# Fitting a minibinder to a greasy patch among arginines

How do you grip a surface that mixes oily side chains with positive charge? This site, on a putative cytoplasmic protein from bacteria, sets phenylalanines and a methionine among many arginines, alongside exposed loop backbone. Covering nonpolar groups is generally favorable, but any polar group stripped of its water needs a new partner.

The target sequence: MRDTDDLFAHLARSRFRSRFRLGAREADYLQKRGLDTVLEHADAFVADRLAPAQPKNDGRQTPMRNHPVFIAQHATATCCRSCLEKWHRIPQQVALDATQQAYVVGVIKRWLQGQR

The starting minibinder, 91 residues long: GLEEALDVMERLLEQFGYVDDPESARRFKRDLHRLIMRVYREFGHLSPSFARRARRAKRLLRRARTIEEIDYALNKFYALLEDIELYLAAQ

Modelled complex:
Amino acid sequence: MRDTDDLFAHLARSRFRSRFRLGAREADYLQKRGLDTVLEHADAFVADRLAPAQPKNDGRQTPMRNHPVFIAQHATATCCRSCLEKWHRIPQQVALDATQQAYVVGVIKRWLQGQR
Amino acid sequence: GLEEALDVMERLLEQFGYVDDPESARRFKRDLHRLIMRVYREFGHLSPSFARRARRAKRLLRRARTIEEIDYALNKFYALLEDIELYLAAQ
């Protein structure tokens, strides 16, 4: 896991990751449902789709639309297990523990807060 | 160049949010196919892996019948773009 301030400084320098923005539908969803509800969804998405030691398709099937958490995951490189290893120093092939899941959701939260 | 490809990709990600019917899906597939081919032509020579991945993304997109399958092809392609960006940054 990485220091979050260092991570966000690194993401800002990525020409690819820094271009992600919430689309109008995702921004509206976040406004209407509220950040707390959206973060409850993030907890479930991370636990179900990312946390297993060998998630389906390495977790690479994080959708590109329809939920603000999905956009945040692409923007922060929390979208798949290979991205978690490359960007967050979280090894593949070992299930995410509770601390690692909380770290991932915390990164998602910080990005979403910056989009408001 | 890479900056132009990333600009087009950003616009395609926005367009994808409005793909809700067969006509908009066909338009999106056409536009994404054009970007994949552009990336293949401009950057495919840098690595056999880049060339292979671009061709795979094109094939996945051509065969895609559902929004989920289009999303998957888009996922594979955008991962290629990031790896090209990282490769060029390491020059």

The binder meets the target mainly through helices 1 and 4. Each round mutates the template, meaning the best design so far. All structures here, and all verdicts on whether binding rises, falls or holds, are computed rather than measured.

## Around the target's Met64

What happens when binder Phe16, which rests against target Met64 and Arg65 and hydrogen-bonds to Arg65 through its backbone, changes to Glu? The variant is expected to be a much weaker binder. It cannot be placed reliably on the target. A carboxylate might seem a good match for arginine, but the ring's nonpolar cover probably matters more.

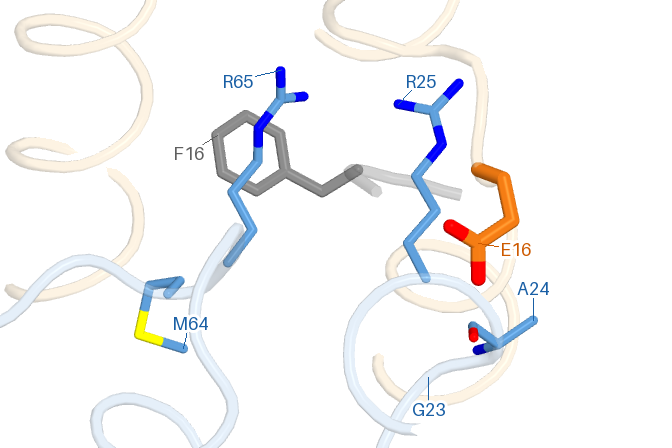
Binder Phe16 to Glu, overlaid on the template's pose, with the old side chain gray, the new one orange and target residues, including Met64 and Arg65, blue. These views use one predicted model apiece and draw its polar contacts as dashes; the discussion ignores those that don't recur across predictions.

Binder Leu74 also lies against target Met64, so what does Leu74 to Arg do? We can expect a weaker binder. The arginine still reaches Met64, and binder Met9 gains contact with target Phe16 and Arg19. The likely cost is a positive charge in a greasy spot on an already positive surface.

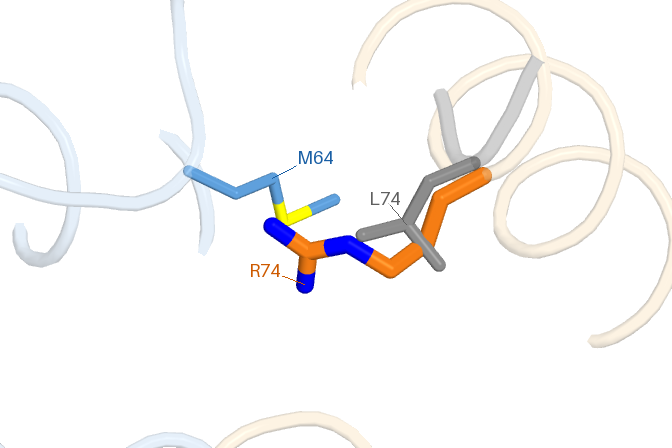
Binder Leu74 to Arg beside target Met64.

## The far end of helix 4

How about Leu86 to Asn, at a binder position that only grazes target Lys86? Predicted binding is about the same, and the template stays. Asn86 is just as peripheral, and binder Asp83 loses its salt bridge to Lys86, suggesting that this pairing contributes little.

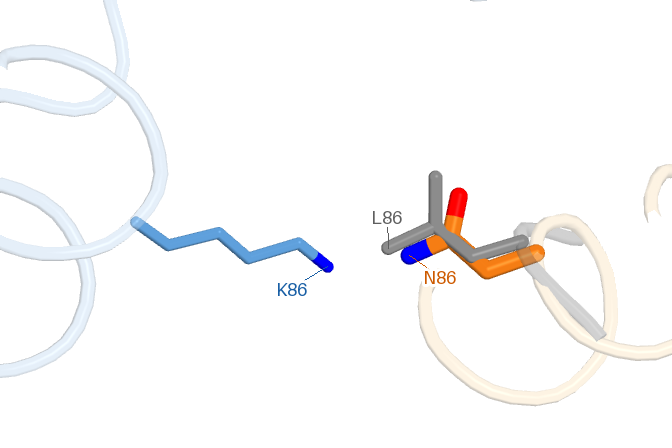
Binder Leu86 to Asn near target Lys86.

Binder Glu82 leans on target Phe16, forms a salt bridge with Arg17 and hydrogen-bonds to Trp87. What comes of Glu82 to Met? This design is expected to be a weaker binder. Methionine touches target Phe16 and Arg17 but makes neither polar interaction, which probably explains the loss.

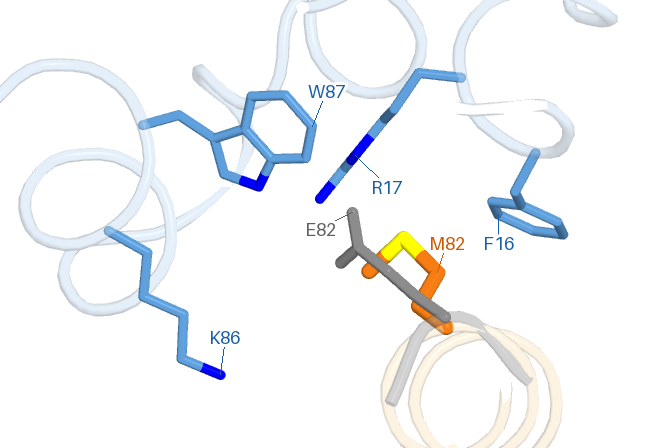
Binder Glu82 to Met among target Phe16, Arg17, Lys86 and Trp87.

## Across the faces of helices 1 and 4

What if the binder takes Leu2 to Asp, Tyr72 to Asn, Leu74 to Gln and Tyr78 to Leu together? The first two only brush target Arg15 and Gln61, respectively, while Leu74 touches target Met64 and Tyr78 spans target Phe16, Phe20 and Met64. A much weaker binder is expected, and no dependable pose emerges. Poorer nonpolar packing at 74 and 78 is a plausible cause, though no mutation is isolated.

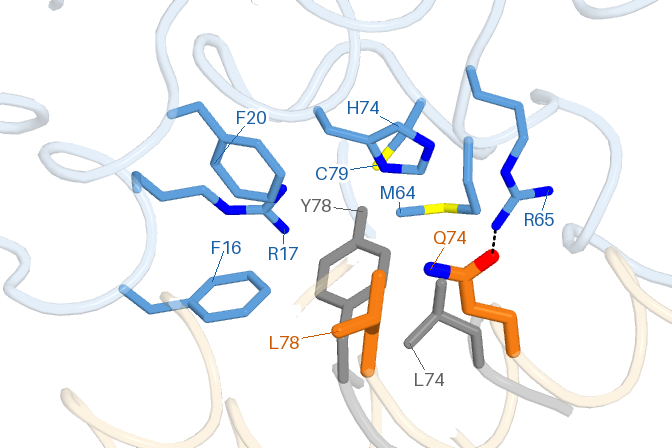
Binder Tyr78 to Leu and Leu74 to Gln, with target Phe16, Phe20 and Met64.

On binder helix 1, Glu3 and Leu6 engage target Arg15 and Arg19, Glu10 pairs with Arg19, and Tyr18 skims target Ala24, Arg25 and Arg65. How do Glu3 to Gln, Leu6 to Phe, Glu10 to Asp and Tyr18 to Phe fare? The combination is expected to be a weaker binder. Phe6 adds contact with target Phe16 and Asp10 keeps its salt bridge, but Gln3 retains only a hydrogen bond to Arg15. Lost charge pairing may contribute, as may binder Glu82 releasing target Trp87.

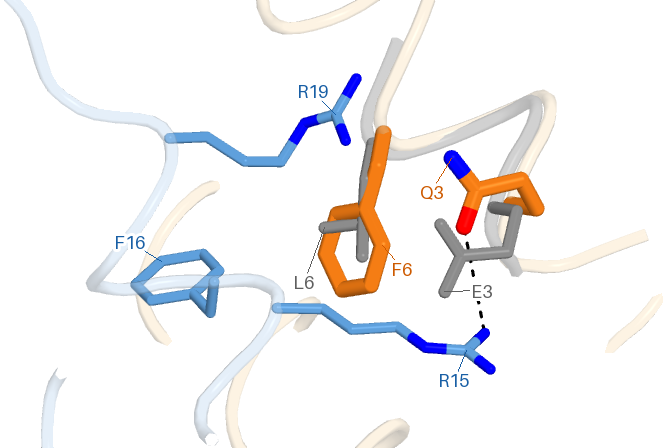
Binder Leu6 to Phe and Glu3 to Gln beside target Arg15, Phe16 and Arg19.

What about Glu3 to Asp, Val19 to Trp, Asp71 to Trp and Tyr78 to Thr? Besides binder Glu3's salt bridges and Tyr78's broad packing, this involves Val19's backbone bond to target Arg65, and Asp71, which sits against target Pro63 and Met64 and hydrogen-bonds to the latter's backbone. The expectation is a much weaker binder. Those hydrogen bonds disappear, Thr78 reaches only target Phe16, and binder Asp20 loses its salt bridges to target Arg25 and Arg65. Any of these losses could matter.

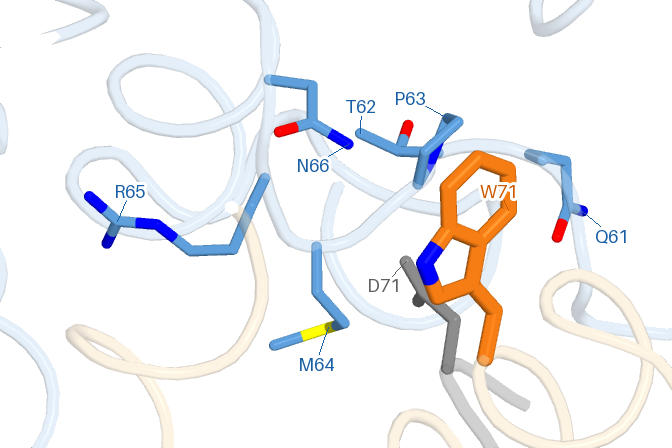
Binder Asp71 to Trp against the target loop from Gln61 to Asn66.

Binder Asp7 pairs with target Arg19, and Asp20 with target Arg25 and Arg65. What follows from Asp7 to Gln and Asp20 to Gln, plus Tyr18 to His at the rim and Asp71 to Tyr at the target's Met64 loop? This variant is expected to be a far weaker binder. It docks differently, with Tyr71 among target Phe16, Phe20, Met64 and His74. The new packing apparently fails to repay the lost polar contacts.

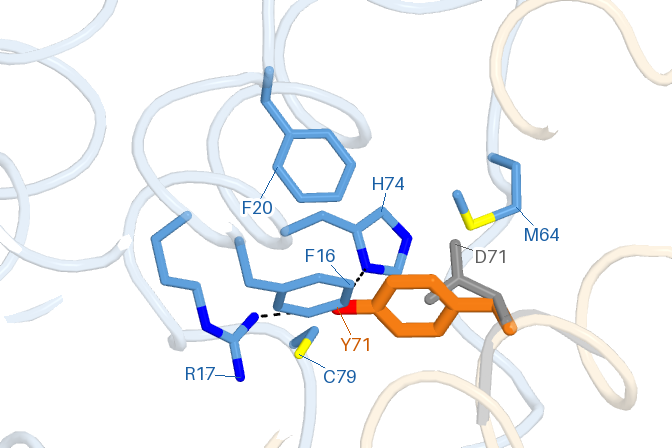
Binder Asp71 to Tyr near target Phe16, Phe20, Met64 and His74, with the old binder overlaid on the new pose.

How does the binder respond to Leu13 to Met, Gly17 to Gln, Tyr18 to Glu and Asp71 to Ile? Leu13 touches target Phe20 and Met64, Gly17's backbone bonds to target Arg25, Tyr18 is peripheral, and Asp71 holds the Met64 backbone. Expect a much weaker binder. Met13 loses Phe20, Ile71 touches only target Gln61, and binder Asp20's salt bridges vanish. Gln17 now bonds to the Met64 backbone, seemingly without compensating.

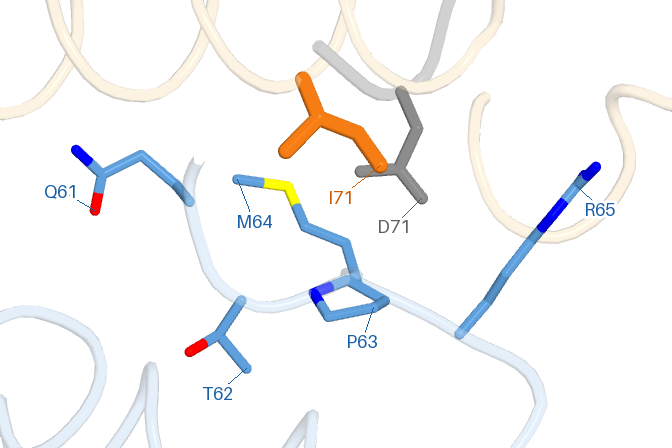
Binder Asp71 to Ile beside target Gln61, Pro63 and Met64.

And Glu3 to Lys, Leu74 to Gln, Tyr78 to Glu and Glu85 to Asp? Binder Glu3 pairs with target arginines, Leu74 and Tyr78 cover target Met64, and Glu85 just reaches target Ser14 and Arg15. The result is expected to be a much weaker binder, with no trustworthy placement. Polar groups on the greasy patch and a lysine facing arginines are both likely liabilities.

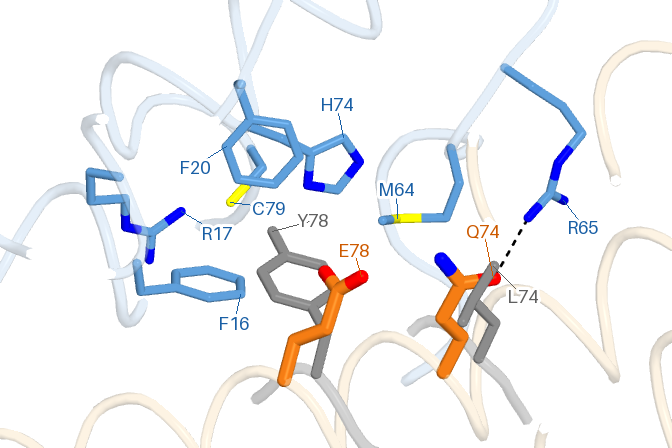
Binder Tyr78 to Glu and Leu74 to Gln, with target Phe16, Phe20 and Met64.

## The phenylalanine patch and its neighboring loop

Binder Met9 has no consistent contact with the target. Does Met9 to Gln make a difference? The design is expected to be a stronger binder and becomes the template. Gln9 lightly brushes target Phe16 and Phe20, while binder Glu85 gains a hydrogen bond and packing with target Ser14, and Glu3 stops packing against target Arg15. A small shift in seating is possible, but the contacts offer no clear explanation.

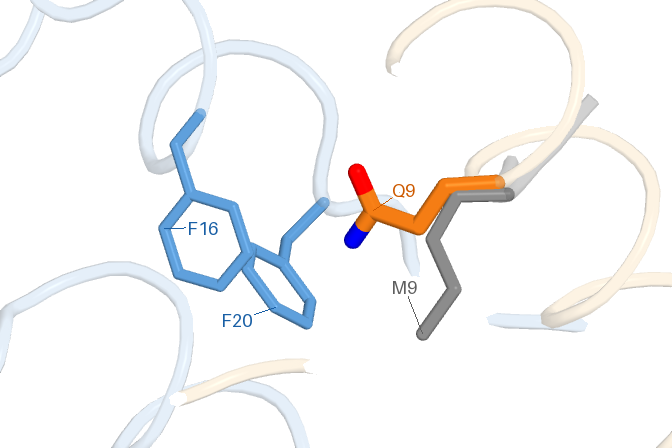
Binder Met9 to Gln near target Phe16 and Phe20.

What does binder Asp71 to Trp do alone, given the aspartate's hydrogen bond to the target's Met64 backbone? A much weaker binder is expected. Tryptophan still lies against target Pro63 and Met64, but the bond is gone. Binder Phe16 also leaves Met64, and both it and Val19 lose their backbone bonds to target Arg65. The small acceptor probably keeps this loop aligned with the binder in a way a bulky ring cannot.

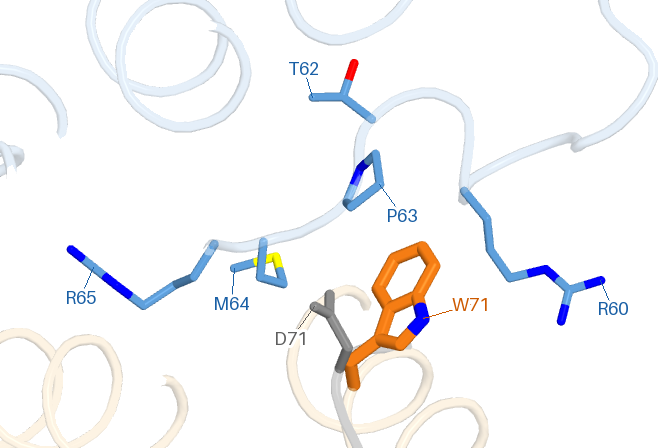
Binder Asp71 to Trp with target Pro63, Met64 and Arg65.

Binder Ala79 makes no lasting target contact, so what of Ala79 to Gly? Expected binding is essentially unchanged, and the template keeps alanine. Gly79 skims target Phe16. Elsewhere, binder Tyr78 gains target His74, Leu13 loses target Met64, and Glu85 trades target Ser14 for a salt bridge to Arg15, changes that may cancel out.

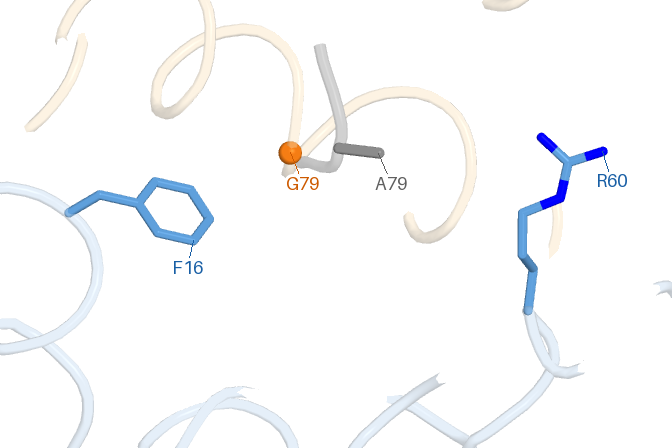
Binder Ala79 to Gly with target Phe16 and Arg60.

## The arginine rim and the target's Trp87

How do Glu10 to Asp, Val19 to Ala, Tyr72 to Lys and Glu82 to Val play out? In order, these binder residues pair with target Arg19, bond to Arg65, graze Asn57, and engage Phe16, Arg17 and Trp87. The variant is expected to be a far weaker binder. Asp10 and Ala19 preserve their contacts, but Val82 keeps only target Phe16, and binder Leu13 loses target Met64. The missing polar tip at 82 echoes the methionine round, though the other mutations may contribute.

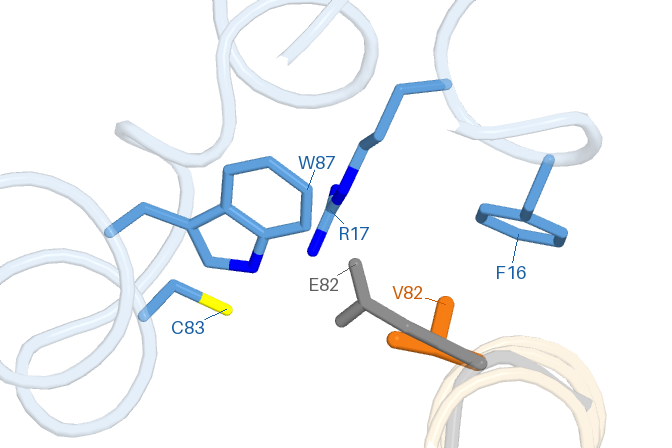
Binder Glu82 to Val among target Phe16, Arg17 and Trp87.

What happens with Leu6 to Phe, Asp7 to Gln, Gly17 to Arg and Glu82 to Gln? Binder Leu6 touches target Arg15, Phe16 and Arg19, Asp7 pairs with Arg19, Gly17 bonds to target Arg25, and Glu82 links to target Arg17 and Trp87. We can expect a stronger binder, and all four mutations enter the template.

The binder's new Arg17 keeps the backbone bond to Arg25, rests on target Gly23 and Glu26, hydrogen-bonds to the target's Arg21 backbone and forms a salt bridge with Glu26. Gln82 hydrogen-bonds to the target's own Arg17 and lies against its Phe16 and Trp87. These contacts plausibly outweigh the salt bridges lost from binder Asp7 to target Arg19 and from binder Asp20 to target Arg65, but no single mutation can take the credit.

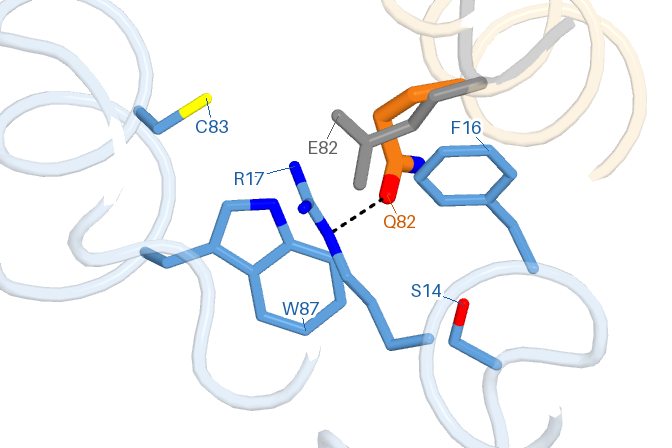
Binder Glu82 to Gln among target Ser14, Phe16, Arg17 and Trp87.

Where do Glu3 to Val, Phe16 to Glu, Leu74 to Ile and Gln82 to Phe lead? Binder Glu3 pairs with target Arg15 and Arg19, binder Phe16 and Leu74 cover target Met64, and Gln82 bonds to target Arg17. This design is expected to be a much weaker binder and finds no reliable pose. Phe16 to Glu alone had that effect earlier, so it may suffice here.

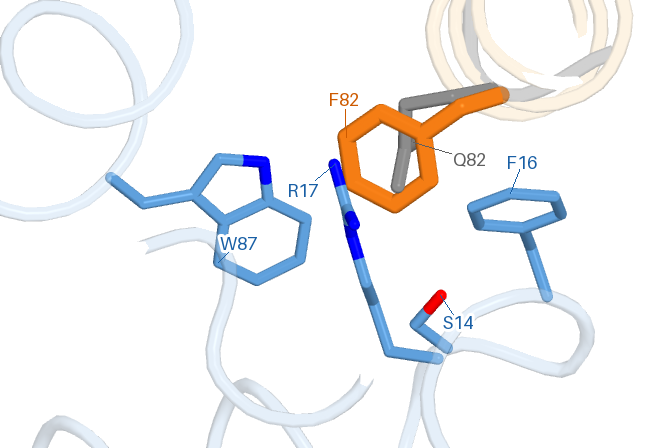
Binder Gln82 to Phe, overlaid on the template's pose, near target Phe16, Arg17 and Trp87.

## The whole interface

The best design carries Met9 to Gln together with Leu6 to Phe, Asp7 to Gln, Gly17 to Arg and Glu82 to Gln. It is expected to be a much stronger binder than the starting design.

Its sequence: GLEEAFQVQERLLEQFRYVDDPESARRFKRDLHRLIMRVYREFGHLSPSFARRARRAKRLLRRARTIEEIDYALNKFYALLQDIELYLAAQ

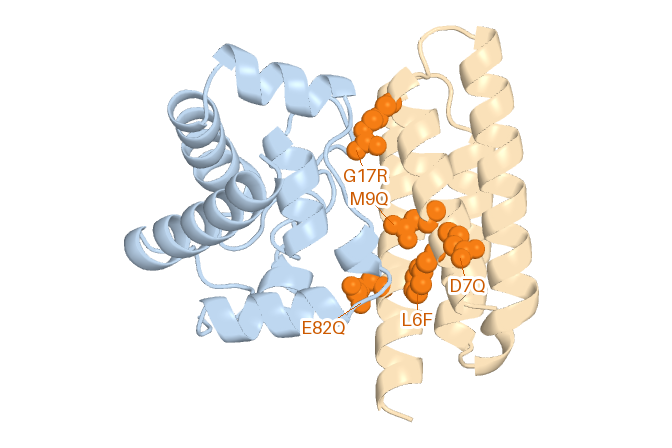
The final complex, with the target pale blue, the binder pale orange and side chains that differ from the start as orange spheres.

The predictions favor a nonpolar center, with binder Leu13, Phe16, Leu74, Tyr78 and Leu81 covering the patch formed by target Phe16, Phe20 and Met64. Beside it, they favor compact polar side chains that bond to the target's loop backbone, as Asp71 does at Met64. Binder Asn75 does likewise at target Thr62, though it is never varied.

At the rim, the favored design matches specific partners. Binder Glu3 and Glu10 face target arginines, position 82 offers a polar tip to target Arg17, and the binder's Arg17 reaches target Glu26, although its benefit is seen only in combination. Glutamine is preferred to methionine at binder position 9, for unclear reasons.

The changes to avoid in the binder are charge at 16 or 74, bulky replacements for Asp71, nonpolar side chains at 82 and, on the evidence of combined mutations only, loss of the ring at 78.